The target is a globin from bacteria.

Target sequence: MLTPRDLFLDSLERCAADEGFLPTFYRRFLASSREVRDKFRHTDFEQQNEMLLNSLRLVAAATAGAQRGLSELKERAKTHDRHHLNIRPQLYEFWRVAIVLTASEFDPLWSDTTEDAWNRILGTVIDHMVRHY

Starting binder: MSEEELYELLMEHLVEQIANIVMNRYGEELMGGRPREEVKEEVREVIRKILEKMELSKEELVELIMYFAMFPS

Computed backbone of the complex, before any changes:
């Protein structure tokens, strides 16, 4: 029986095997608003593509036991550095919608179970970050 | 893998994320004619020292990694 982490990582690797996955995601994400586009003015997208995939792999690996990790992130965000990140909650949702929709188009094995895994893994961190505005 | 190994992987990943951002935005100013990789390594060392002094938890490292993955600036 595969965990949400395993389902997410397997799906991510199937998507990433298609060279169109990240370009389609970024086209979609950057089209969501000018505020998003402004965040990417200095971005080297070849470098960013590799960085995004590696970041998602590490985040998924680190969120095993997600319930306790989420509670700790919430507590620390209330007390410290999160006050300075200053990202409108809607931008996190633009990102989440763009990546999940794009994954659904690129994963040949996409299912409701796969979608649930993506939402669980990404939600462990993003929902916590959104709630601290 | 061990918790210590995971923490080190997370730390080194975050250092690289932030170093990329710094070099993409300020690299020409920082280089001053020196090789890019030499300057980037100096940037990594400065960032690593700052992050180590912050005494971040594993969970805080994960959050920062995700933040910079979404908004690399």
């Amino acid at each position: 029986m595969l965990t949400p982490r395993d389902l997410f990582l397997d799906s991510l690797e199937r998507c990433a095997a298609d060279e169109g996955f990240l370009p389609t995601f970024y086209r979609r994400f950057l089209a969501s608003s000018r505020e998003v586009r402004d965040k990417f003015r200095h971005t080297d997208f070849e470098q960013q593509n590799e960085m995004l995939l590696n970041s998602l792999r590490l985040v998924a690996a680190a969120t095993a036991g997600a319930q306790r990790g989420l509670s700790e992130l919430k507590e620390r965000a209330k007390t410290h550095d999160r006050h300075h990140l200053n990202i409108r909650p809607q931008l996190y949702e633009f990102w989440r919608v763009a990546i999940v929709l794009t994954a659904s188009e690129f994963d040949p094995l996409w299912s409701d179970t796969t979608e649930d895994a993506w939402n669980r893994i990404l939600g462990t961190v993003i929902d916590h970050m959104v709630r601290h505005y | 893998m061990s918790e210590e190994e995971l923490y080190e992987l997370l730390m080194e990943h975050l250092v690289e994320q932030i170093a990329n951002i710094v070099m993409n935005r300020y690299g020409e100013e920082l280089m001053g004619g020196r090789p890019r990789e030499e300057v980037k390594e100096e940037v990594r060392e400065v960032i690593r020292k700052i992050l180590e002094k912050m005494e971040l938890s594993k969970e805080e490292l994960v959050e920062l990694i995700m933040y910079f993955a979404m908004f690399p600036s």

Everything said here about structure and binding came from a prediction model, and none of it was measured in a laboratory.

**Step 1: positions 13, 58 and 69**

The swaps H13Q + K58R + A69S were made on the template, meaning the best design so far, here the starting binder. The result was expected to be a weaker binder, so the template stayed. In the binder's first helix, His13 had packed on target Met51, Asn54, Ser55 and Leu58 and hydrogen-bonded to Ser55. Gln13 gained hydrogen bonds to Asn54 and the backbone of Met51, but no longer packed on Met51. In the third helix, Ser69 kept the backbone hydrogen bond to target Gln48 and added one to Ser55, while Arg58 only hovered near the target. The extra polar contacts perhaps did not repay the loss of the broad His ring.

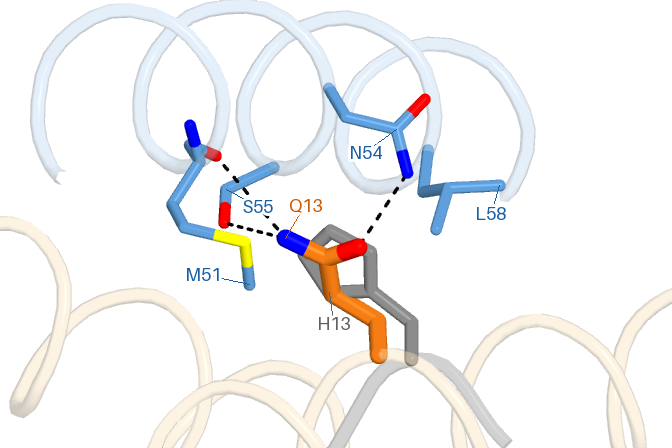
Close-up of H13Q with target Met51, Asn54, Ser55 and Leu58; the old side chain is gray, the new one orange and the target's residues blue. Dashes in these pictures mark polar contacts in a single prediction; the discussion ignores those that don't recur across predictions.

**Step 2: positions 13, 18 and 65**

Next came H13N + I18L + I65S, and this combination was predicted to weaken binding. The template was kept. Asn13 held the hydrogen bond to target Ser55 and the packing on Leu58, but lost Met51 and Asn54. In the third helix, Ile65 had packed on Ser55, and Ser65 made only marginal contact there. Position 18 had no steady contact with the target before or after. Both contacting swaps put in a smaller side chain, which probably left the surface less well covered.

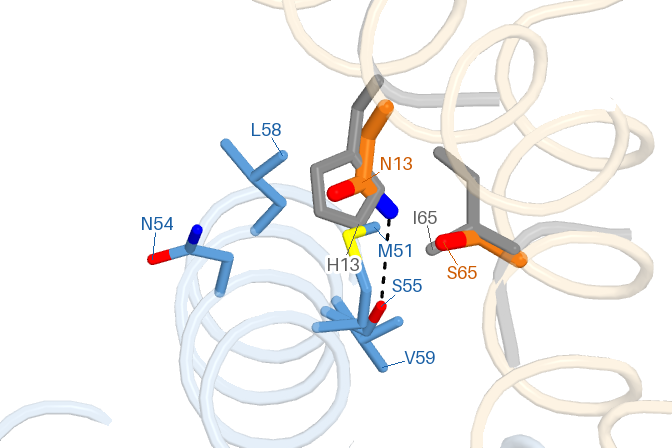
Close-up of H13N and I65S with target Met51, Asn54, Ser55, Leu58 and Val59.

**Step 3: positions 17, 40 and 60**

With Q17D + K40R + E60M, the design was expected to be a much weaker binder, and the template did not change. Asp17, in the first helix, still packed on target Met51 and hydrogen-bonded to Ser55. Lys40, in the second helix, had been only loosely near Gln47, and Arg40 made no steady contact. The clearest local change was in the third helix, where Glu60 had formed a salt bridge with target Arg76. Met60 has no charge to offer Arg76 and made no steady contact. That loss may have contributed, but the three swaps cannot be separated.

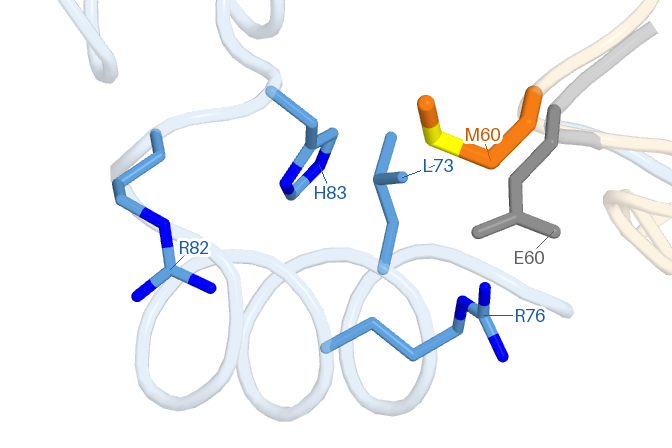
Close-up of E60M with target Leu73, Arg76, Arg82 and His83.

**Step 4: positions 40, 47 and 69**

K40R + I47V + A69M was predicted to weaken binding, leaving the template in place. Neither Arg40 nor Val47 had a steady target contact. Met69 kept the backbone hydrogen bond to target Gln48 and packed on Leu52, Ser55, Leu56 and Trp95, far more than Ala69 had touched. Yet the binder's own Met66 lost its packing on Leu56 and Trp95. The larger side chain seems to have taken over surface that Met66 was already using.

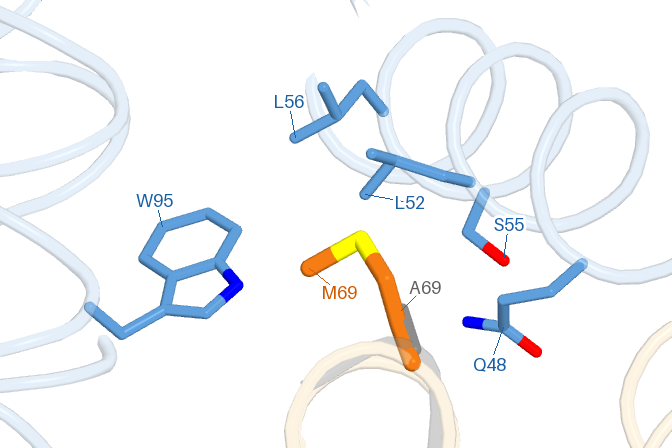
Close-up of A69M with target Gln48, Leu52, Ser55, Leu56 and Trp95.

**Step 5: positions 60, 71 and 72**

The swaps E60L + F71Y + P72V gave a design expected to be a much weaker binder, so the template carried on. Before the change, Glu60 paired with target Arg76. In the loop at the binder's tail end, Phe71 packed on target Phe29, Lys39, Ile87, Leu91 and Tyr92, and Pro72 on Phe40 and Gln48. The model could not place the new design reliably on the target, so there were no new contacts to compare and no way to tell which swap mattered most.

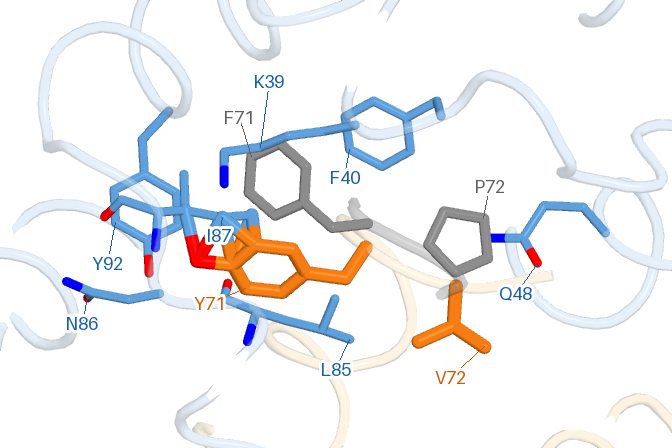
Close-up of F71Y and P72V with target Lys39, Phe40, Gln48, Leu85, Asn86, Ile87 and Tyr92.

**Step 6: positions 13, 57 and 70**

H13L + S57D + M70R was predicted to weaken binding greatly, and the template stood. His13 had its contacts around target Ser55, and Ser57 had hydrogen-bonded to Arg76. Met70, near the end of the third helix, had packed on target Tyr92, Trp95, Ile126 and Met129. No dependable placement emerged for the variant. A plausible contributor is Arg70, which would bring a positive charge to a mostly greasy patch, though the other two swaps could also have played a part.

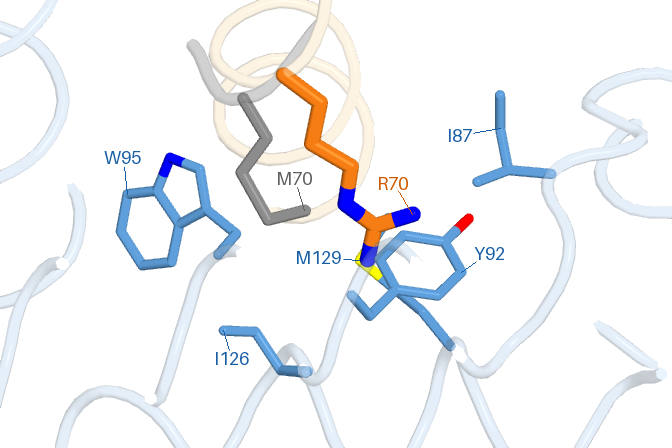
Close-up of M70R, with the variant laid onto the earlier design's pose, and target Ile87, Tyr92, Trp95, Ile126 and Met129.

**Step 7: positions 20, 60 and 71**

For N20I + E60I + F71Y, the forecast was a much weaker binder, and the template remained. In the first helix, Ile20 still packed on target Gln47 but lost Asn20's hydrogen bond to it. Ile60 lost the salt bridge with Arg76. Tyr71 kept target Phe29, Lys39 and Leu91, added Phe40 and hydrogen-bonded to the backbone of Leu91, but gave up Ile87 and Tyr92. Tyr's added polar group may suit this largely greasy pocket less well than plain Phe, though the combination hides its share.

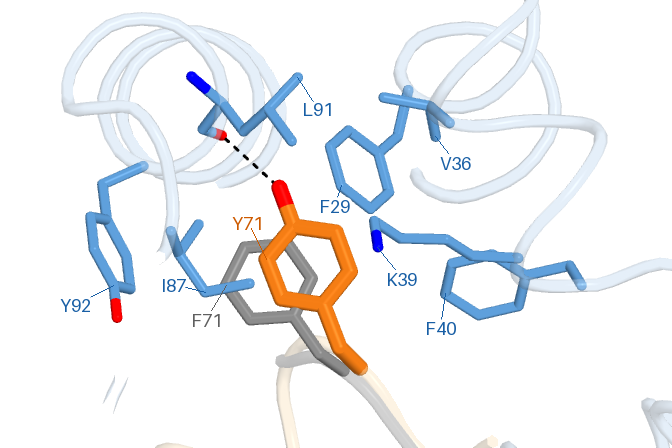
Close-up of F71Y with target Phe29, Val36, Lys39, Phe40, Ile87, Leu91 and Tyr92.

**Step 8: positions 6, 63 and 73**

L6Q + E63D + S73V was expected to be a weaker binder than the template, which was retained. Gln6, at the start of the first helix, still packed on target Ala62. In the third helix, Glu63 had a salt bridge with Arg82 and packed on Met129; Asp63 lost the bridge but kept Met129 and gained packing and a hydrogen bond with His128. Val73 still packed on target Lys39 without Ser73's hydrogen bond to its backbone. One possible factor is that Gln is more polar than Leu beside greasy Ala62.

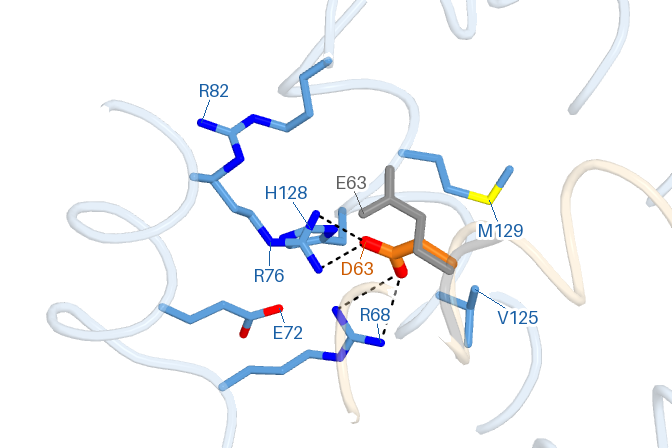
Close-up of E63D with target Arg68, Glu72, Arg76, Arg82, Val125, His128 and Met129.

**Step 9: positions 60, 67 and 73**

E60N + Y67T + S73V was predicted to leave binding about the same, and the template was not replaced. Asn60 lost the salt bridge with target Arg76, so losing that bridge need not be costly in every combination. Thr67 kept packing on target Leu85 but lost Ile87 and Met129. Val73 packed on Lys39 without the hydrogen bond. Elsewhere, the binder's Phe68 gained packing on Leu85 and Ile65 on Val59, which may have offset some of the losses.

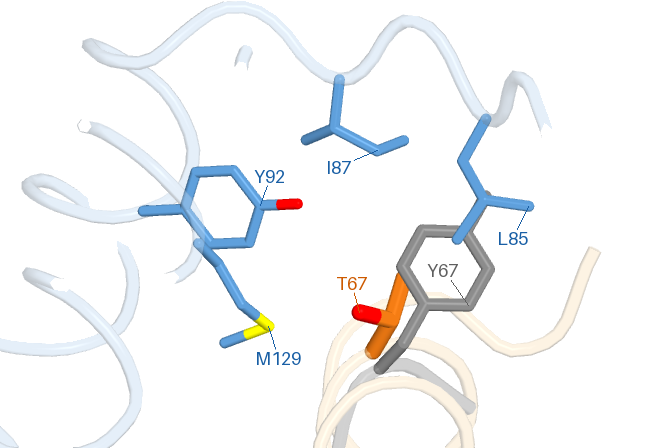
Close-up of Y67T with target Leu85, Ile87, Tyr92 and Met129.

**Step 10: positions 20, 40 and 63**

The swaps N20H + K40E + E63F were predicted to strengthen binding, and this design became the new template. Phe63 gave up Glu63's salt bridge with target Arg82 but packed on Leu73, Leu85, His128 and Met129, where Glu63 had packed on Met129 alone. His20 packed on Gln47 and Met51 without the old hydrogen bond to Gln47, and Glu40 had no steady contact. The large aromatic side chain at 63 probably suited its mostly greasy surroundings, although the gain belongs to the set of three.

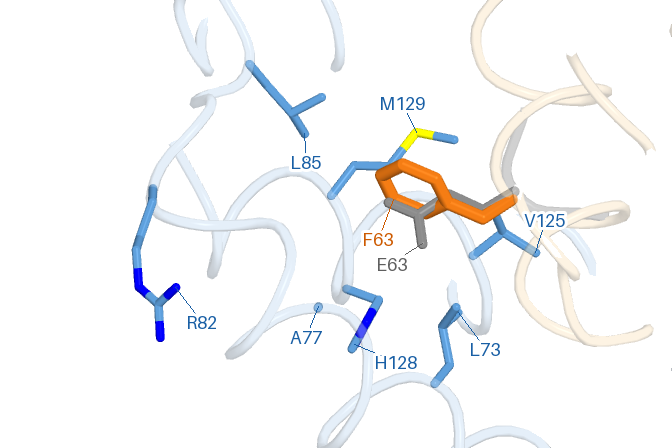
Close-up of E63F with target Leu73, Ala77, Arg82, Leu85, Val125, His128 and Met129.

**Step 11: positions 10, 55 and 69**

On the new template, L10R + E55G + A69Y was expected to be a much weaker binder, so it was not carried forward. Leu10, in the first helix, had packed on target Ala62. Glu55, in a loop, had no steady contact, and Ala69 held its backbone hydrogen bond to Gln48. The variant's position on the target could not be predicted with confidence. Arg10 would put a charge where a greasy side chain had sat, which may have hurt, but Tyr69 is also a drastic change in size.

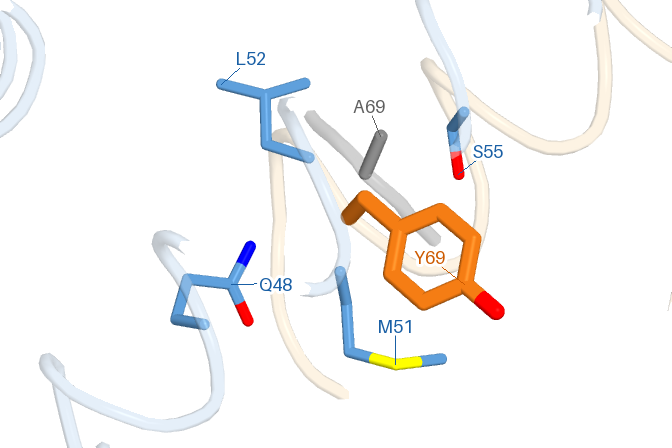
Close-up of A69Y with target Gln48, Met51, Leu52 and Ser55.

**Step 12: positions 6, 63 and 66**

L6D + F63V + M66V was predicted to weaken binding, and the template held. Asp6 had only slight contact with target Ala62. Val63 kept His128 and Met129 but lost Leu73 and Leu85. Val66, in the middle of the third helix, kept Val59, Val125 and Met129 but lost Leu56 and Trp95. The binder's Lys58 gained a hydrogen bond to the backbone of Ala62, and Leu10 gained packing on Leu58. The likeliest reading is that the shorter Val side chains covered too little of the greasy surface.

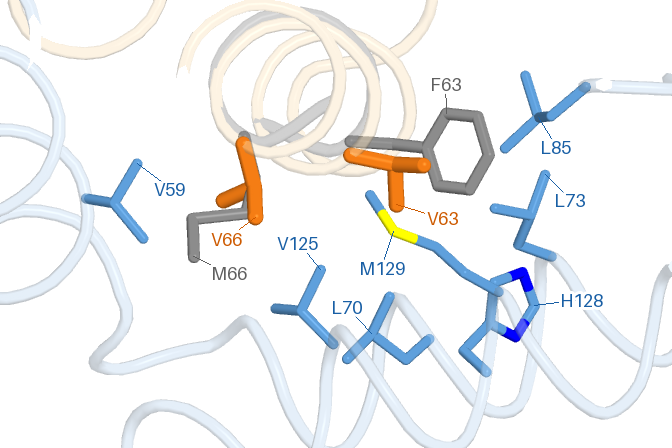
Close-up of M66V and F63V with target Val59, Leu70, Leu73, Leu85, Val125, His128 and Met129.

**Step 13: positions 66, 71 and 72**

With M66I + F71S + P72K, binding was predicted to weaken greatly, and the template was unchanged. Met66 had packed on target Leu56, Val59, Trp95, Val125 and Met129, Phe71 on Phe29, Lys39, Ile87, Leu91 and Tyr92, and Pro72 on Phe40 and Gln48. The model reached no trustworthy arrangement of the new complex. Ser71 is small and polar, and so would be expected to fill an aromatic-lined pocket poorly, but its effect was not isolated.

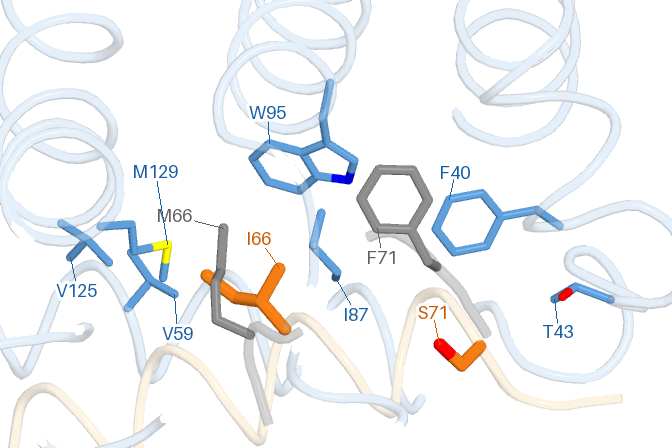
Close-up of M66I and F71S with target Phe40, Thr43, Val59, Ile87, Trp95, Val125 and Met129.

**Step 14: positions 6, 17 and 20**

L6F + Q17H + H20N was expected to be a stronger binder and took over as the template. Phe6 packed on target Ala61 as well as Ala62. His17 kept the packing on Met51 and the hydrogen bond to Ser55 that Gln17 had made. Asn20 regained the hydrogen bond to Gln47 but lost His20's packing on Met51. Nearby, the binder's Leu9 and Leu10 now packed on Leu58, and His13 added a hydrogen bond to the backbone of Ser55. The larger greasy side chain at 6 may have helped, though no single swap can claim the gain.

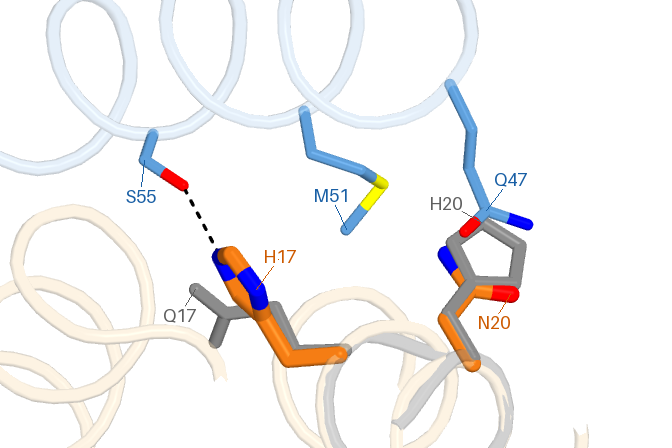
Close-up of Q17H and H20N with target Gln47, Met51 and Ser55.

**Step 15: positions 63, 69 and 71**

F63Y + A69D + F71E was predicted to weaken binding by a wide margin, so the template was kept. Tyr63 packed only on target Met129, losing Leu73 and Ala77. Asp69 lost the backbone hydrogen bond to Gln48, though it packed on Leu52 and hydrogen-bonded to Ser55. Glu71 formed a salt bridge with Lys39 but lost Phe29, Ile87, Leu91 and Tyr92. That one charged pairing probably could not make up for an emptied greasy pocket.

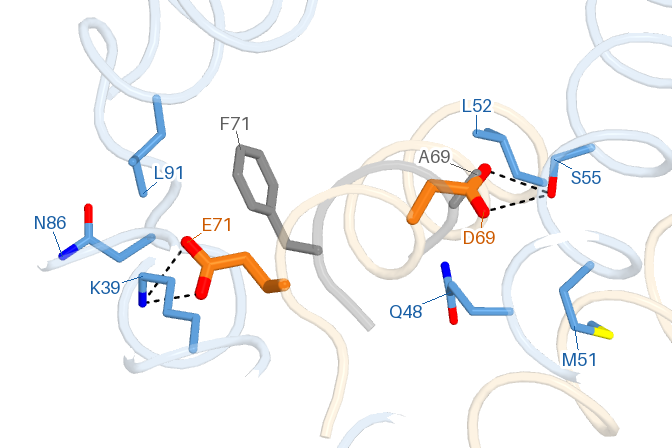
Close-up of F71E and A69D with target Lys39, Gln48, Met51, Leu52, Ser55, Asn86 and Leu91.

**Step 16: positions 66, 67 and 69**

M66Q + Y67L + A69L was expected to be a much weaker binder, and the template stayed as it was. Three neighbors in the third helix changed together. Met66 had packed on target Leu56, Val59, Trp95, Val125 and Met129. Tyr67 had packed on Leu85 and Ile87 and hydrogen-bonded to the backbone of Leu85, and Ala69 had its backbone bond to Gln48. The prediction gave no firm placement to inspect. Polar Gln66 seems a poor match for so greasy a site, but the blame may be shared.

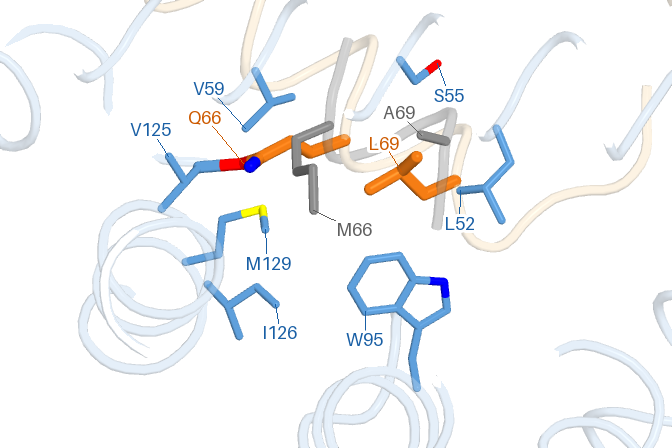
Close-up of M66Q and A69L with target Leu52, Ser55, Val59, Trp95, Val125, Ile126 and Met129.

**Step 17: positions 17, 25 and 67**

H17W + R25T + Y67M was predicted to weaken binding greatly, and the template was retained. Trp17 kept target Met51 and the hydrogen bond to Ser55 and added packing on Gln48. Thr25 lost Arg25's packing on His42, though it also removed a positive charge from near target Arg41. Met67 kept Leu85 but lost Ile87 and the hydrogen bond to the backbone of Leu85. Several neighboring contacts shifted too. These changes do not clearly explain so large a drop.

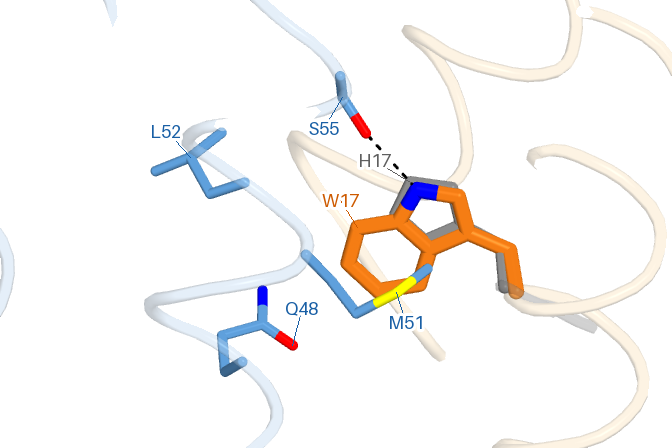
Close-up of H17W with target Gln48, Met51, Leu52 and Ser55.

**The best design**

The best design overall was the template from step 14. It differed from the starting binder by L6F + Q17H + K40E + E63F, with Asn20 back to its original identity, and it was predicted to bind more strongly than the start.

Final binder: MSEEEFYELLMEHLVEHIANIVMNRYGEELMGGRPREEVEEEVREVIRKILEKMELSKEELVFLIMYFAMFPS

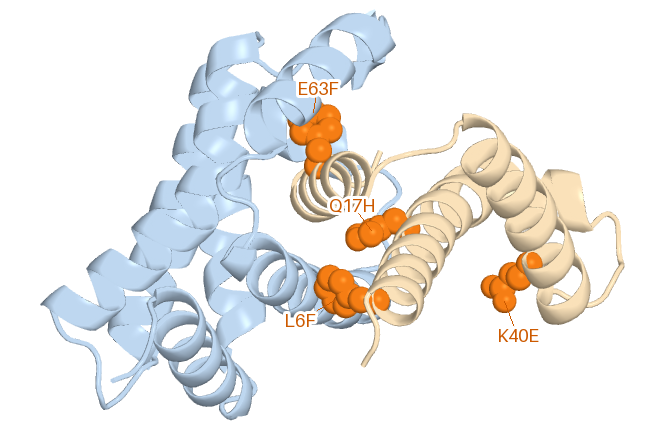
The whole final complex, with the target in pale blue, the binder in pale orange and the side chains that differ from the start as orange spheres.

**What this target wants from a binder**

The predictions favor a greasy core built from the binder's third helix and tail. Phe71 belongs in the pocket formed by target Phe29, Ile87, Leu91 and Tyr92; every set that replaced it, with Tyr, Ser or Glu, was predicted to be much weaker. Met66 and Met70 suit the surface around Trp95 and Met129. Val, Ile and Gln at 66, and Arg at 70, all appeared in weaker sets. At 63, Phe appeared in a stronger set, while Asp, Val and Tyr did not.

Position 69 favors a small residue, with Ala the best seen. Ser and Met came with weaker predictions, and Leu, Tyr and Asp with much weaker ones.

On the first helix, a greasy side chain at 6 looks preferable to Gln or Asp, with Phe in the best design. His13 is worth keeping near target Met51 and Ser55, since Gln, Asn and Leu all came in weaker sets. Gln or His served at 17, whereas Asp and Trp came in much weaker sets. Asn or His was acceptable at 20.

Some positions remain unsettled. Glu60 can pair with target Arg76, yet a set that lost this pairing through Asn was predicted to bind about the same. That set also carried Thr67 and Val73, so those positions may have some freedom, although Leu and Met at 67 came in much weaker sets. The main things to avoid are charged or polar groups in the greasy pockets, and bulk at 69. Because swaps were always made in threes, each of these lessons is a lean rather than a proof.